Biochemist: This site on the horse allergen Equ c 1 is a sheet of greasy and aromatic side chains mixed with charged ones. How does a nanobody cover the grease while satisfying the polar groups?

The target sequence is: MKLLLLCLGLILVCAQQEENSDVAIRNFDISKISGEWYSIFLASDVKEKIEENGSMRVFVDVIRALDNSSLYAEYQTKVNGECTEFPMVFDKTEEDGVYSLNYDGYNVFRISEFENDEHIILYLVNFDKDRPFQLFEFYAREPDVSPEIKEEFVKIVQKRGIVKENIIDLTKIDRCFQLRGNGVAQA

The starting nanobody, numbered sequentially and not by an antibody scheme, is: DVQLVESGGGLVQAGGSLRLSCAASGFTFRTSIMYWGRQAPGKGREWVSGIVLGGLYIYYASSVKGRFTISRDNAKNTLYLQMNNLKPEDTALYYCATILLLAPLDAPTGLYWGQGTQVTVSS

Predicted structure:
């Protein structure tokens, strides 16, 4: 079965842009990426990666654009009950808005603005040794978002075929907030 | 509409070679993530090889590494799989697939595959 990209059938204007959807989704202006972010949701077609102790169960603290157009980021994670922090570097690819990362396999992702520039979605495809998997990460400038925004995110990832059980609301768990801000360079 | 049409399959003797082609339309091919997969009779689907964007990352399953080569021609919107030193266990329906990283996030799925082309390797 073929997927109708860009809603081409009945919504020709929508196919060129998403400004008329229930929630606007558009390319994120990367010049606005630097500073503090909070992880709101994780969603994946491989649940084990985002469950407790999963490699992708990580919580963003800060992102900075680097001079070479790569992105530096600091994350926290909770392993066996203990919070720790670690840095990552996202390498810019030849495609605007698309980055790559070696972390538990090879990853390629894009960054989209969700509703406004206070919310971003990272759509990531991971290539581990046997098969690819998808991951959605929702980051916000605030530690939480409205129930309405949460509902719209869930609708988006379910349209992508991710079952509700594979969608984790991180605002309901310990995101290691006590580690934020002290071991990471300023935004 | 996303369309993926495979060709180049057939019957070949063990040790022989085949080149599969996948003609793509309905999406921006140059920036796509493309795959070859296969399904042997009575078995599940197996990912064979993948190519990310313009070749930024290329994957091969261990069973085919060194024998198969994936490539793409962006001017022709065509994905290729050169299969050398074929073995009877390579017998399968081969299909290409795409993951549309840049498609709208609210599209129903990001994964599409074609109908496939049969490869049969005789001993």

Structural biologist: The structures and binding effects we discuss are all computed, and none is measured. Initially, CDR2 lies against target Tyr106 and Phe127, while CDR3 crosses target Arg110 and Tyr123. Each trial makes swaps in the incumbent, the best nanobody so far.

Biochemist: What happens with leucine 101 to valine, in CDR3?

Structural biologist: Leu101 rests on target Val98, Val108 and Tyr123, and its backbone hydrogen-bonds to Arg110. The variant is expected to be a much weaker binder. It has no reliable docked position, perhaps because the shorter, beta-branched valine fills this hydrophobic patch poorly.

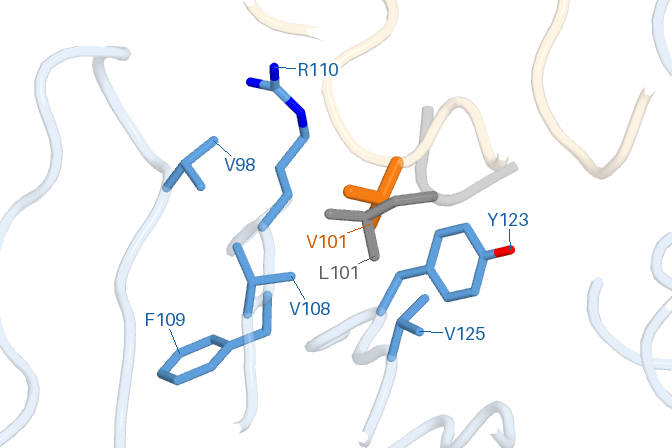
Leucine 101 to valine, with the old side chain gray, the new one orange, and target residues including Val98, Val108 and Tyr123 blue. Dashes in these pictures mark polar contacts in a single prediction; the discussion ignores those that don't recur across predictions.

Biochemist: And leucine 56 to arginine together with leucine 101 to valine?

Structural biologist: Leu56, in CDR2, touches target Thr93 and Tyr106, while Leu101 occupies its patch. Again we expect a much weaker binder, with no dependable placement. The valine could account for that alone, so we learn little about the arginine.

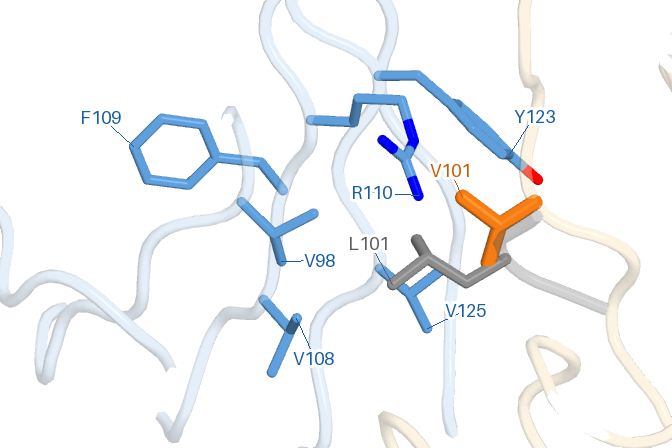
Leucine 101 to valine, near target Val108, Arg110 and Tyr123.

Biochemist: What about arginine 30 to histidine with tyrosine 57 to phenylalanine?

Structural biologist: Arg30, in CDR1, forms a salt bridge with target Glu95, and Tyr57, in CDR2, lies against target Tyr106 and Phe127. Predicted binding is about the same, so the incumbent stays. His30 makes no lasting contact and binder Tyr35 loses target Phe127, but Phe57 keeps both aromatic partners. The salt bridge and the hydroxyl both appear dispensable.

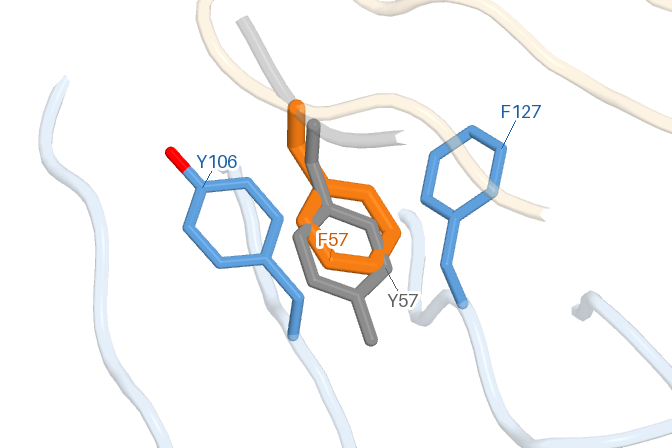
Tyrosine 57 to phenylalanine, beside target Tyr106 and Phe127.

Biochemist: How does alanine 107 to leucine fare?

Structural biologist: Ala107, in CDR3, only grazes target Lys159 and Arg160. This design is expected to be a weaker binder. Its placement is uncertain, so I can only suggest that a bulky hydrocarbon suits that charged stretch of helix poorly.

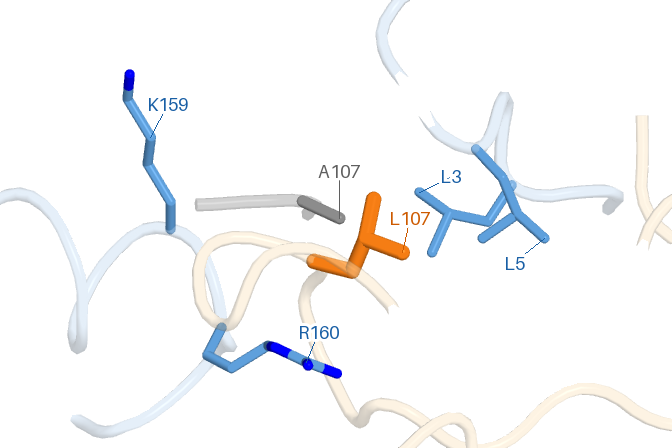
Alanine 107 to leucine, overlaid on the earlier pose near target Lys159 and Arg160.

Biochemist: Arginine 30 to glycine, plus tyrosine 112 to phenylalanine?

Structural biologist: Arg30 pairs with target Glu95, whereas Tyr112, in CDR3, has no persistent partner. Expected binding is essentially unchanged, and neither swap is kept. Neither new residue engages the target steadily, though binder Leu101 gains packing against target Arg110. Once more the salt bridge seems to matter little.

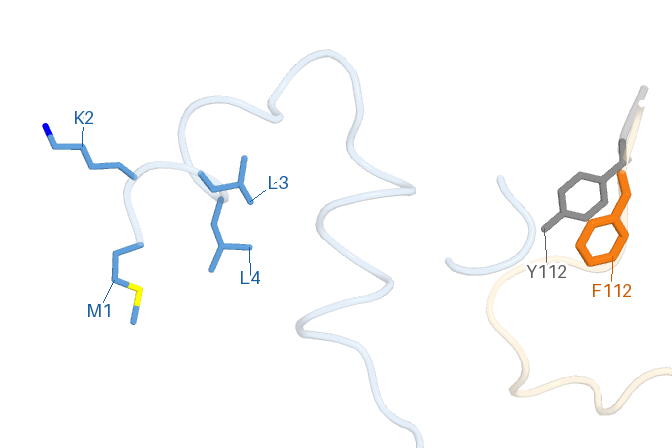
Tyrosine 112 to phenylalanine, with target Met1, Lys2, Leu3 and Leu4.

Biochemist: What comes of threonine 31 to isoleucine with glycine 110 to serine?

Structural biologist: Thr31, in CDR1, brushes target Glu95, and Gly110, in CDR3, brushes target Arg160. The result is expected to be a stronger binder and becomes the incumbent. Ile31 packs against target Glu95, and Ser110 hydrogen-bonds to target Tyr123 and Arg160. The nanobody also shifts, bringing its Val52 against target Tyr106. Firming up marginal contacts probably helps, but neither swap can take the credit alone.

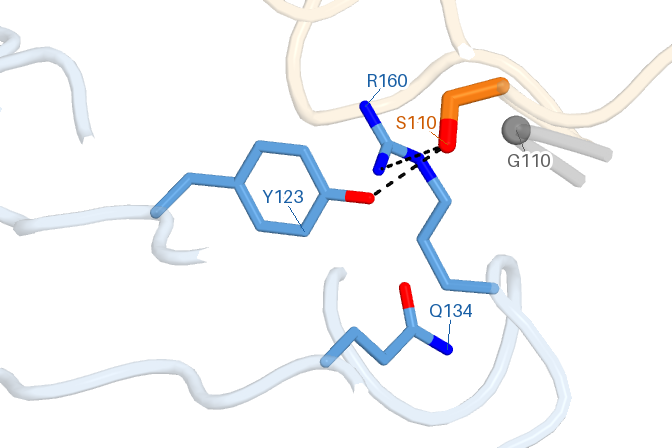
Glycine 110 to serine, near target Tyr123, Gln134 and Arg160.

Biochemist: And leucine 101 to serine with aspartate 106 to tryptophan?

Structural biologist: Leu101 now contacts target Val98, Phe109, Arg110 and Tyr123. Asp106, also in CDR3, touches target Ile25 and bonds through its backbone to target Lys159. A much weaker binder is expected, and no trustworthy complex emerges. Small, polar serine plausibly leaves the patch unfilled, though the tryptophan may contribute.

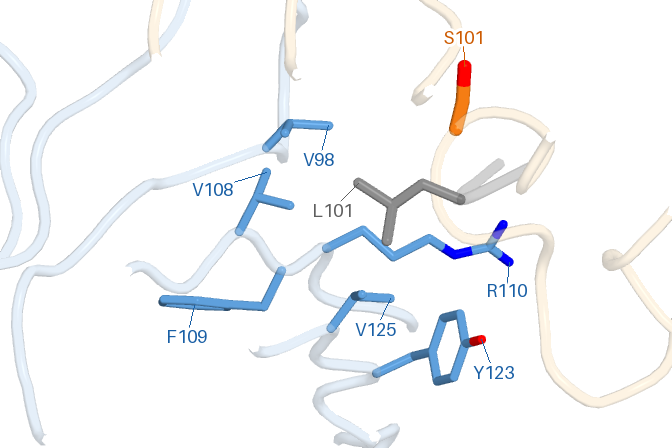
Leucine 101 to serine, overlaid on the earlier pose near target Val98, Phe109 and Tyr123.

Biochemist: What does tyrosine 35 to methionine do?

Structural biologist: Tyr35, in CDR1, sits against target Phe127 and Pro132. This variant is expected to be a much stronger binder, and the swap is carried forward. Met35 keeps both partners. Binder Leu53 gains target Val108, and binder Tyr59 bonds to the backbone of target Asp130, while binder Leu102 loses its backbone bond to target Arg110. A flexible, nonpolar chain may fit here better than a rigid ring, letting its neighbors settle.

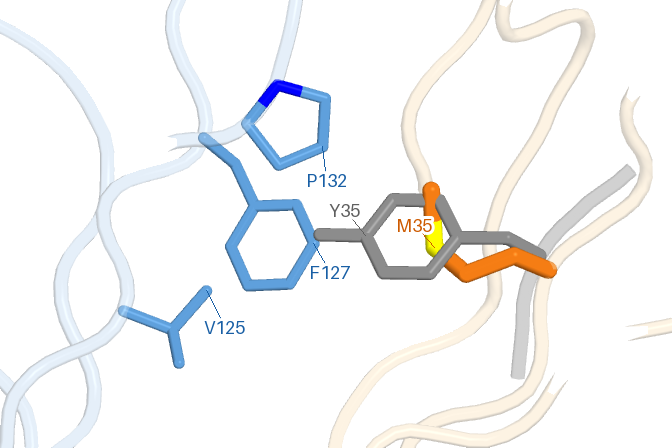
Tyrosine 35 to methionine, beside target Val125, Phe127 and Pro132.

Biochemist: How about methionine 35 to aspartate with proline 104 to leucine?

Structural biologist: Met35 touches target Phe127 and Pro132, and the backbone of Pro104, in CDR3, bonds to target Arg160. The pair is expected to give a much weaker binder. With no reliable structure, the cause is open: it could be burial of a charge, loss of proline's stiffness, or both.

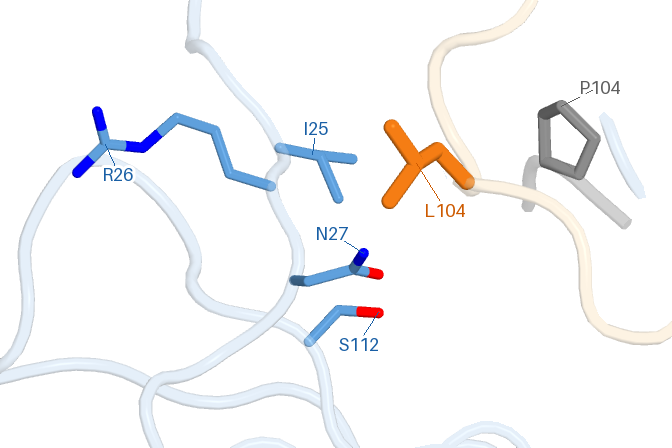
Proline 104 to leucine, near target Ile25, Arg26 and Asn27.

Biochemist: Tyrosine 57 to lysine?

Structural biologist: Tyr57 lies against target Tyr106 and Phe127. With lysine, the nanobody is expected to be a weaker binder. Lys57 retains only Tyr106. Binder Asp106 also loses its bond to target Lys159, although binder Ile33 gains target Val108. Since phenylalanine is tolerated here, the ring is probably what counts.

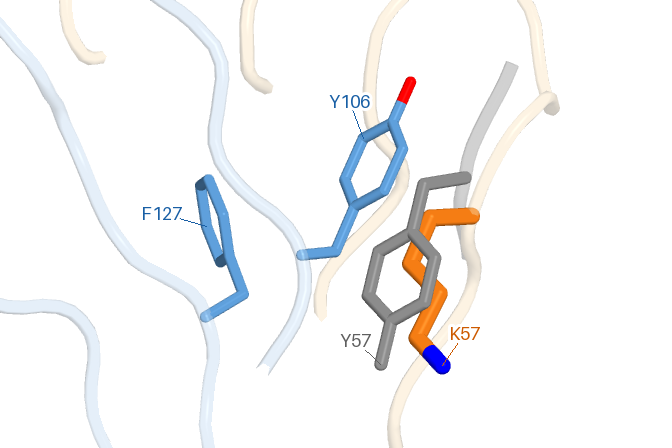
Tyrosine 57 to lysine, beside target Tyr106 and Phe127.

Biochemist: What follows from alanine 103 to arginine?

Structural biologist: Ala103, in CDR3, uses its backbone to bond to target Arg110. We expect a comparable binder, and the incumbent stays. Arg103 keeps that bond, which likely explains the tolerance, even though binder Ile33 loses target Phe127 and binder Ser110 loses its bond to target Tyr123.

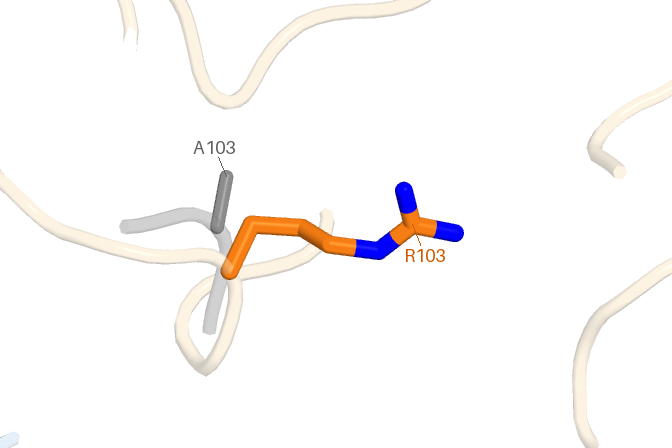
Alanine 103 to arginine, with no target residue near enough to draw.

Biochemist: And isoleucine 99 to tyrosine with leucine 105 to phenylalanine?

Structural biologist: Both are in CDR3. Ile99 touches target Val125, and Leu105 nestles among target Ile25, Ser112, Ile121 and Tyr123. This is expected to be a much weaker binder. Yet the rings keep those partners, and Phe105 adds target Arg110 and a backbone bond to Arg160. Other contacts form too, while binder Asp106 loses its bond to target Lys159. The contacts do not explain so large a drop, though crowding is possible.

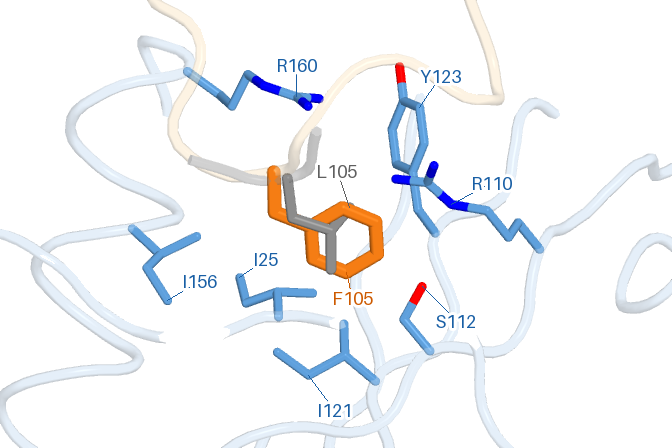
Leucine 105 to phenylalanine, among target Ile25, Ile121 and Tyr123.

Biochemist: What about leucine 101 to lysine?

Structural biologist: Leu101 covers target Val98, Val108, Phe109, Arg110 and Tyr123. The prediction is a much weaker binder, without a credible docking. Lysine would put a positive charge on a greasy patch beside target Arg110, which is probably costly.

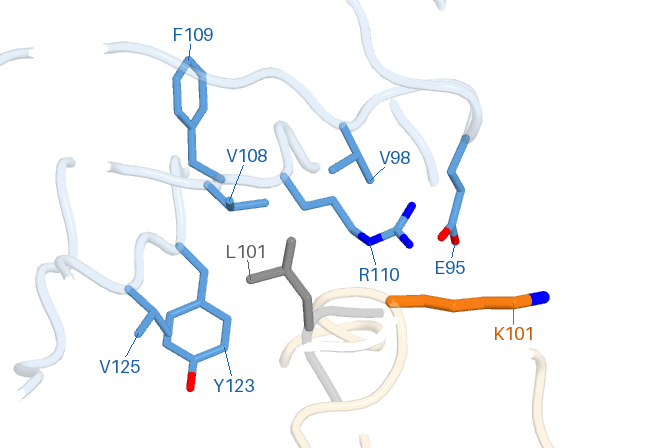
Leucine 101 to lysine, near target Val108, Arg110 and Tyr123.

Biochemist: Isoleucine 33 to leucine, along with aspartate 106 to tyrosine?

Structural biologist: Ile33, in CDR1, touches target Phe127, while Asp106 contacts target Ile25 and Lys159. The variant is expected to be a weaker binder. Leu33 adds target Val125, and the new tyrosine lies against target Val23, Ile25, Glu152 and Ile156, hydrogen-bonding to Glu152 and the Val23 backbone. However, the bond to target Lys159 disappears, and binder Ile31 loses target Glu94. Those losses may matter, but the contacts give no clear explanation.

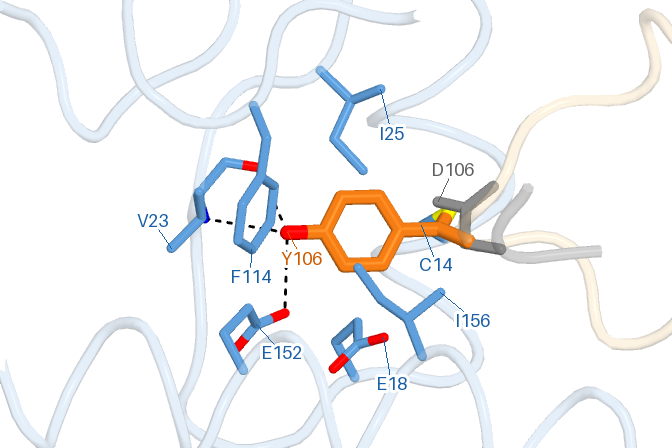
Aspartate 106 to tyrosine, near target Val23, Ile25, Glu152 and Ile156.

Biochemist: How do proline 104 to aspartate and leucine 105 to glutamate fare?

Structural biologist: Pro104 bonds through its backbone to target Arg160, and Leu105 occupies the patch around target Ile25, Ile121 and Tyr123. A weaker binder is expected. Asp104 has no stable partner, Glu105 merely skims target Asp22, Ile25, Arg26 and Asn27, and the contacts of binder Tyr59 and Leu102 rearrange. The carboxylates probably prefer water, drawing this part of the loop off the sheet.

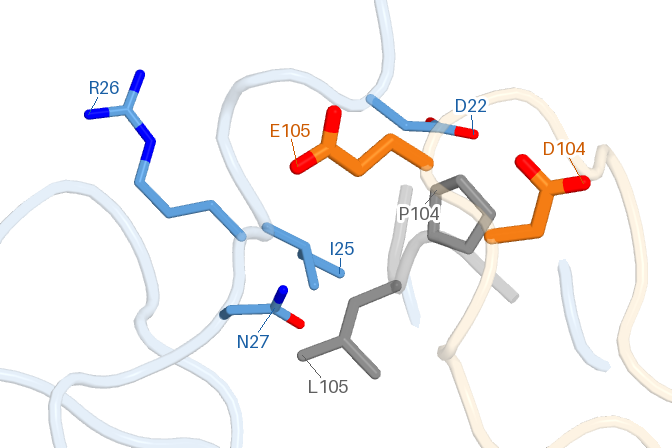
Proline 104 to aspartate and leucine 105 to glutamate, with the old binder overlaid on the new pose near target Asp22, Ile25, Arg26 and Asn27.

Biochemist: And leucine 56 to arginine with alanine 107 to glutamate?

Structural biologist: Leu56 now only grazes target Thr93 and Tyr106, and the backbone of Ala107 bonds to target Arg160. This design is expected to be a stronger binder and replaces the incumbent. Arg56 touches target Thr93 and hydrogen-bonds to the backbone of Lys92, while Glu107 keeps the Arg160 bond. Binder Leu53 gains target Thr93, though binder Ile33 loses target Phe127 and the bonds to target Asp130 and Tyr123 go. Arginine's reach may help, and glutamate may suit the positive helix better than leucine does, but their effects cannot be separated.

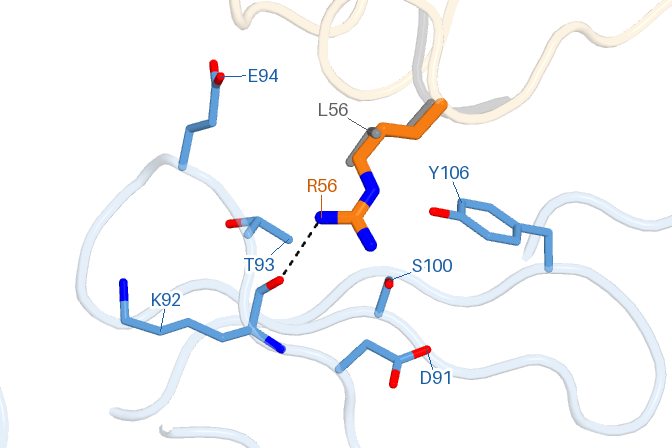
Leucine 56 to arginine, near target Lys92, Thr93 and Tyr106.

Biochemist: Which design comes out best overall?

Structural biologist: That one, which is expected to be a much stronger binder than the start. It carries Ile31, Met35, Arg56, Glu107 and Ser110.

Its sequence is: DVQLVESGGGLVQAGGSLRLSCAASGFTFRISIMMWGRQAPGKGREWVSGIVLGGRYIYYASSVKGRFTISRDNAKNTLYLQMNNLKPEDTALYYCATILLLAPLDEPTSLYWGQGTQVTVSS

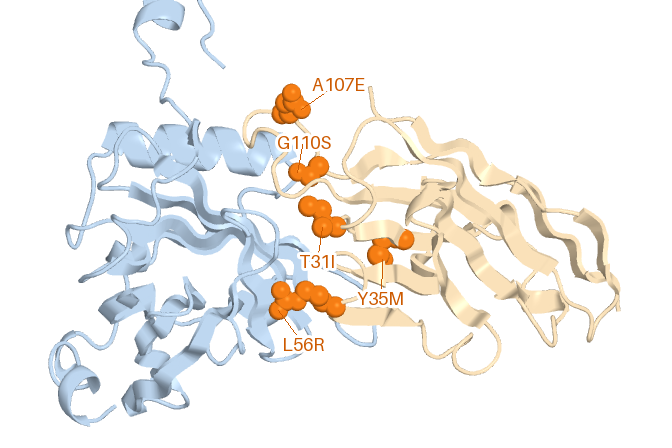
The final complex, with the target pale blue, the binder pale orange, and side chains that differ from the start as orange spheres.

Biochemist: So what does this target want from a binder?

Structural biologist: The predictions favor well-fitted nonpolar side chains on the sheet: Leu101 against target Val108 and Tyr123, Leu105 against target Ile25 and Ile121, and an aromatic ring at binder position 57 against target Tyr106 and Phe127. Flexible Met35 beside target Phe127 is the only gain traced to a single swap.

Around that core, they favor CDR3 backbone bonds to target Arg110, Lys159 and Arg160, along with the binder pairs Ile31 with Ser110 and Arg56 with Glu107. Binder positions 30, 103 and 112 tolerate the swaps tried. The predictions disfavor shortening or charging Leu101, lysine at 57 and leucine at 107. From paired swaps, they also caution against aspartate at 35, rings at 99 and 105, and acids at 104 and 105. Fit appears to matter more than adding contacts.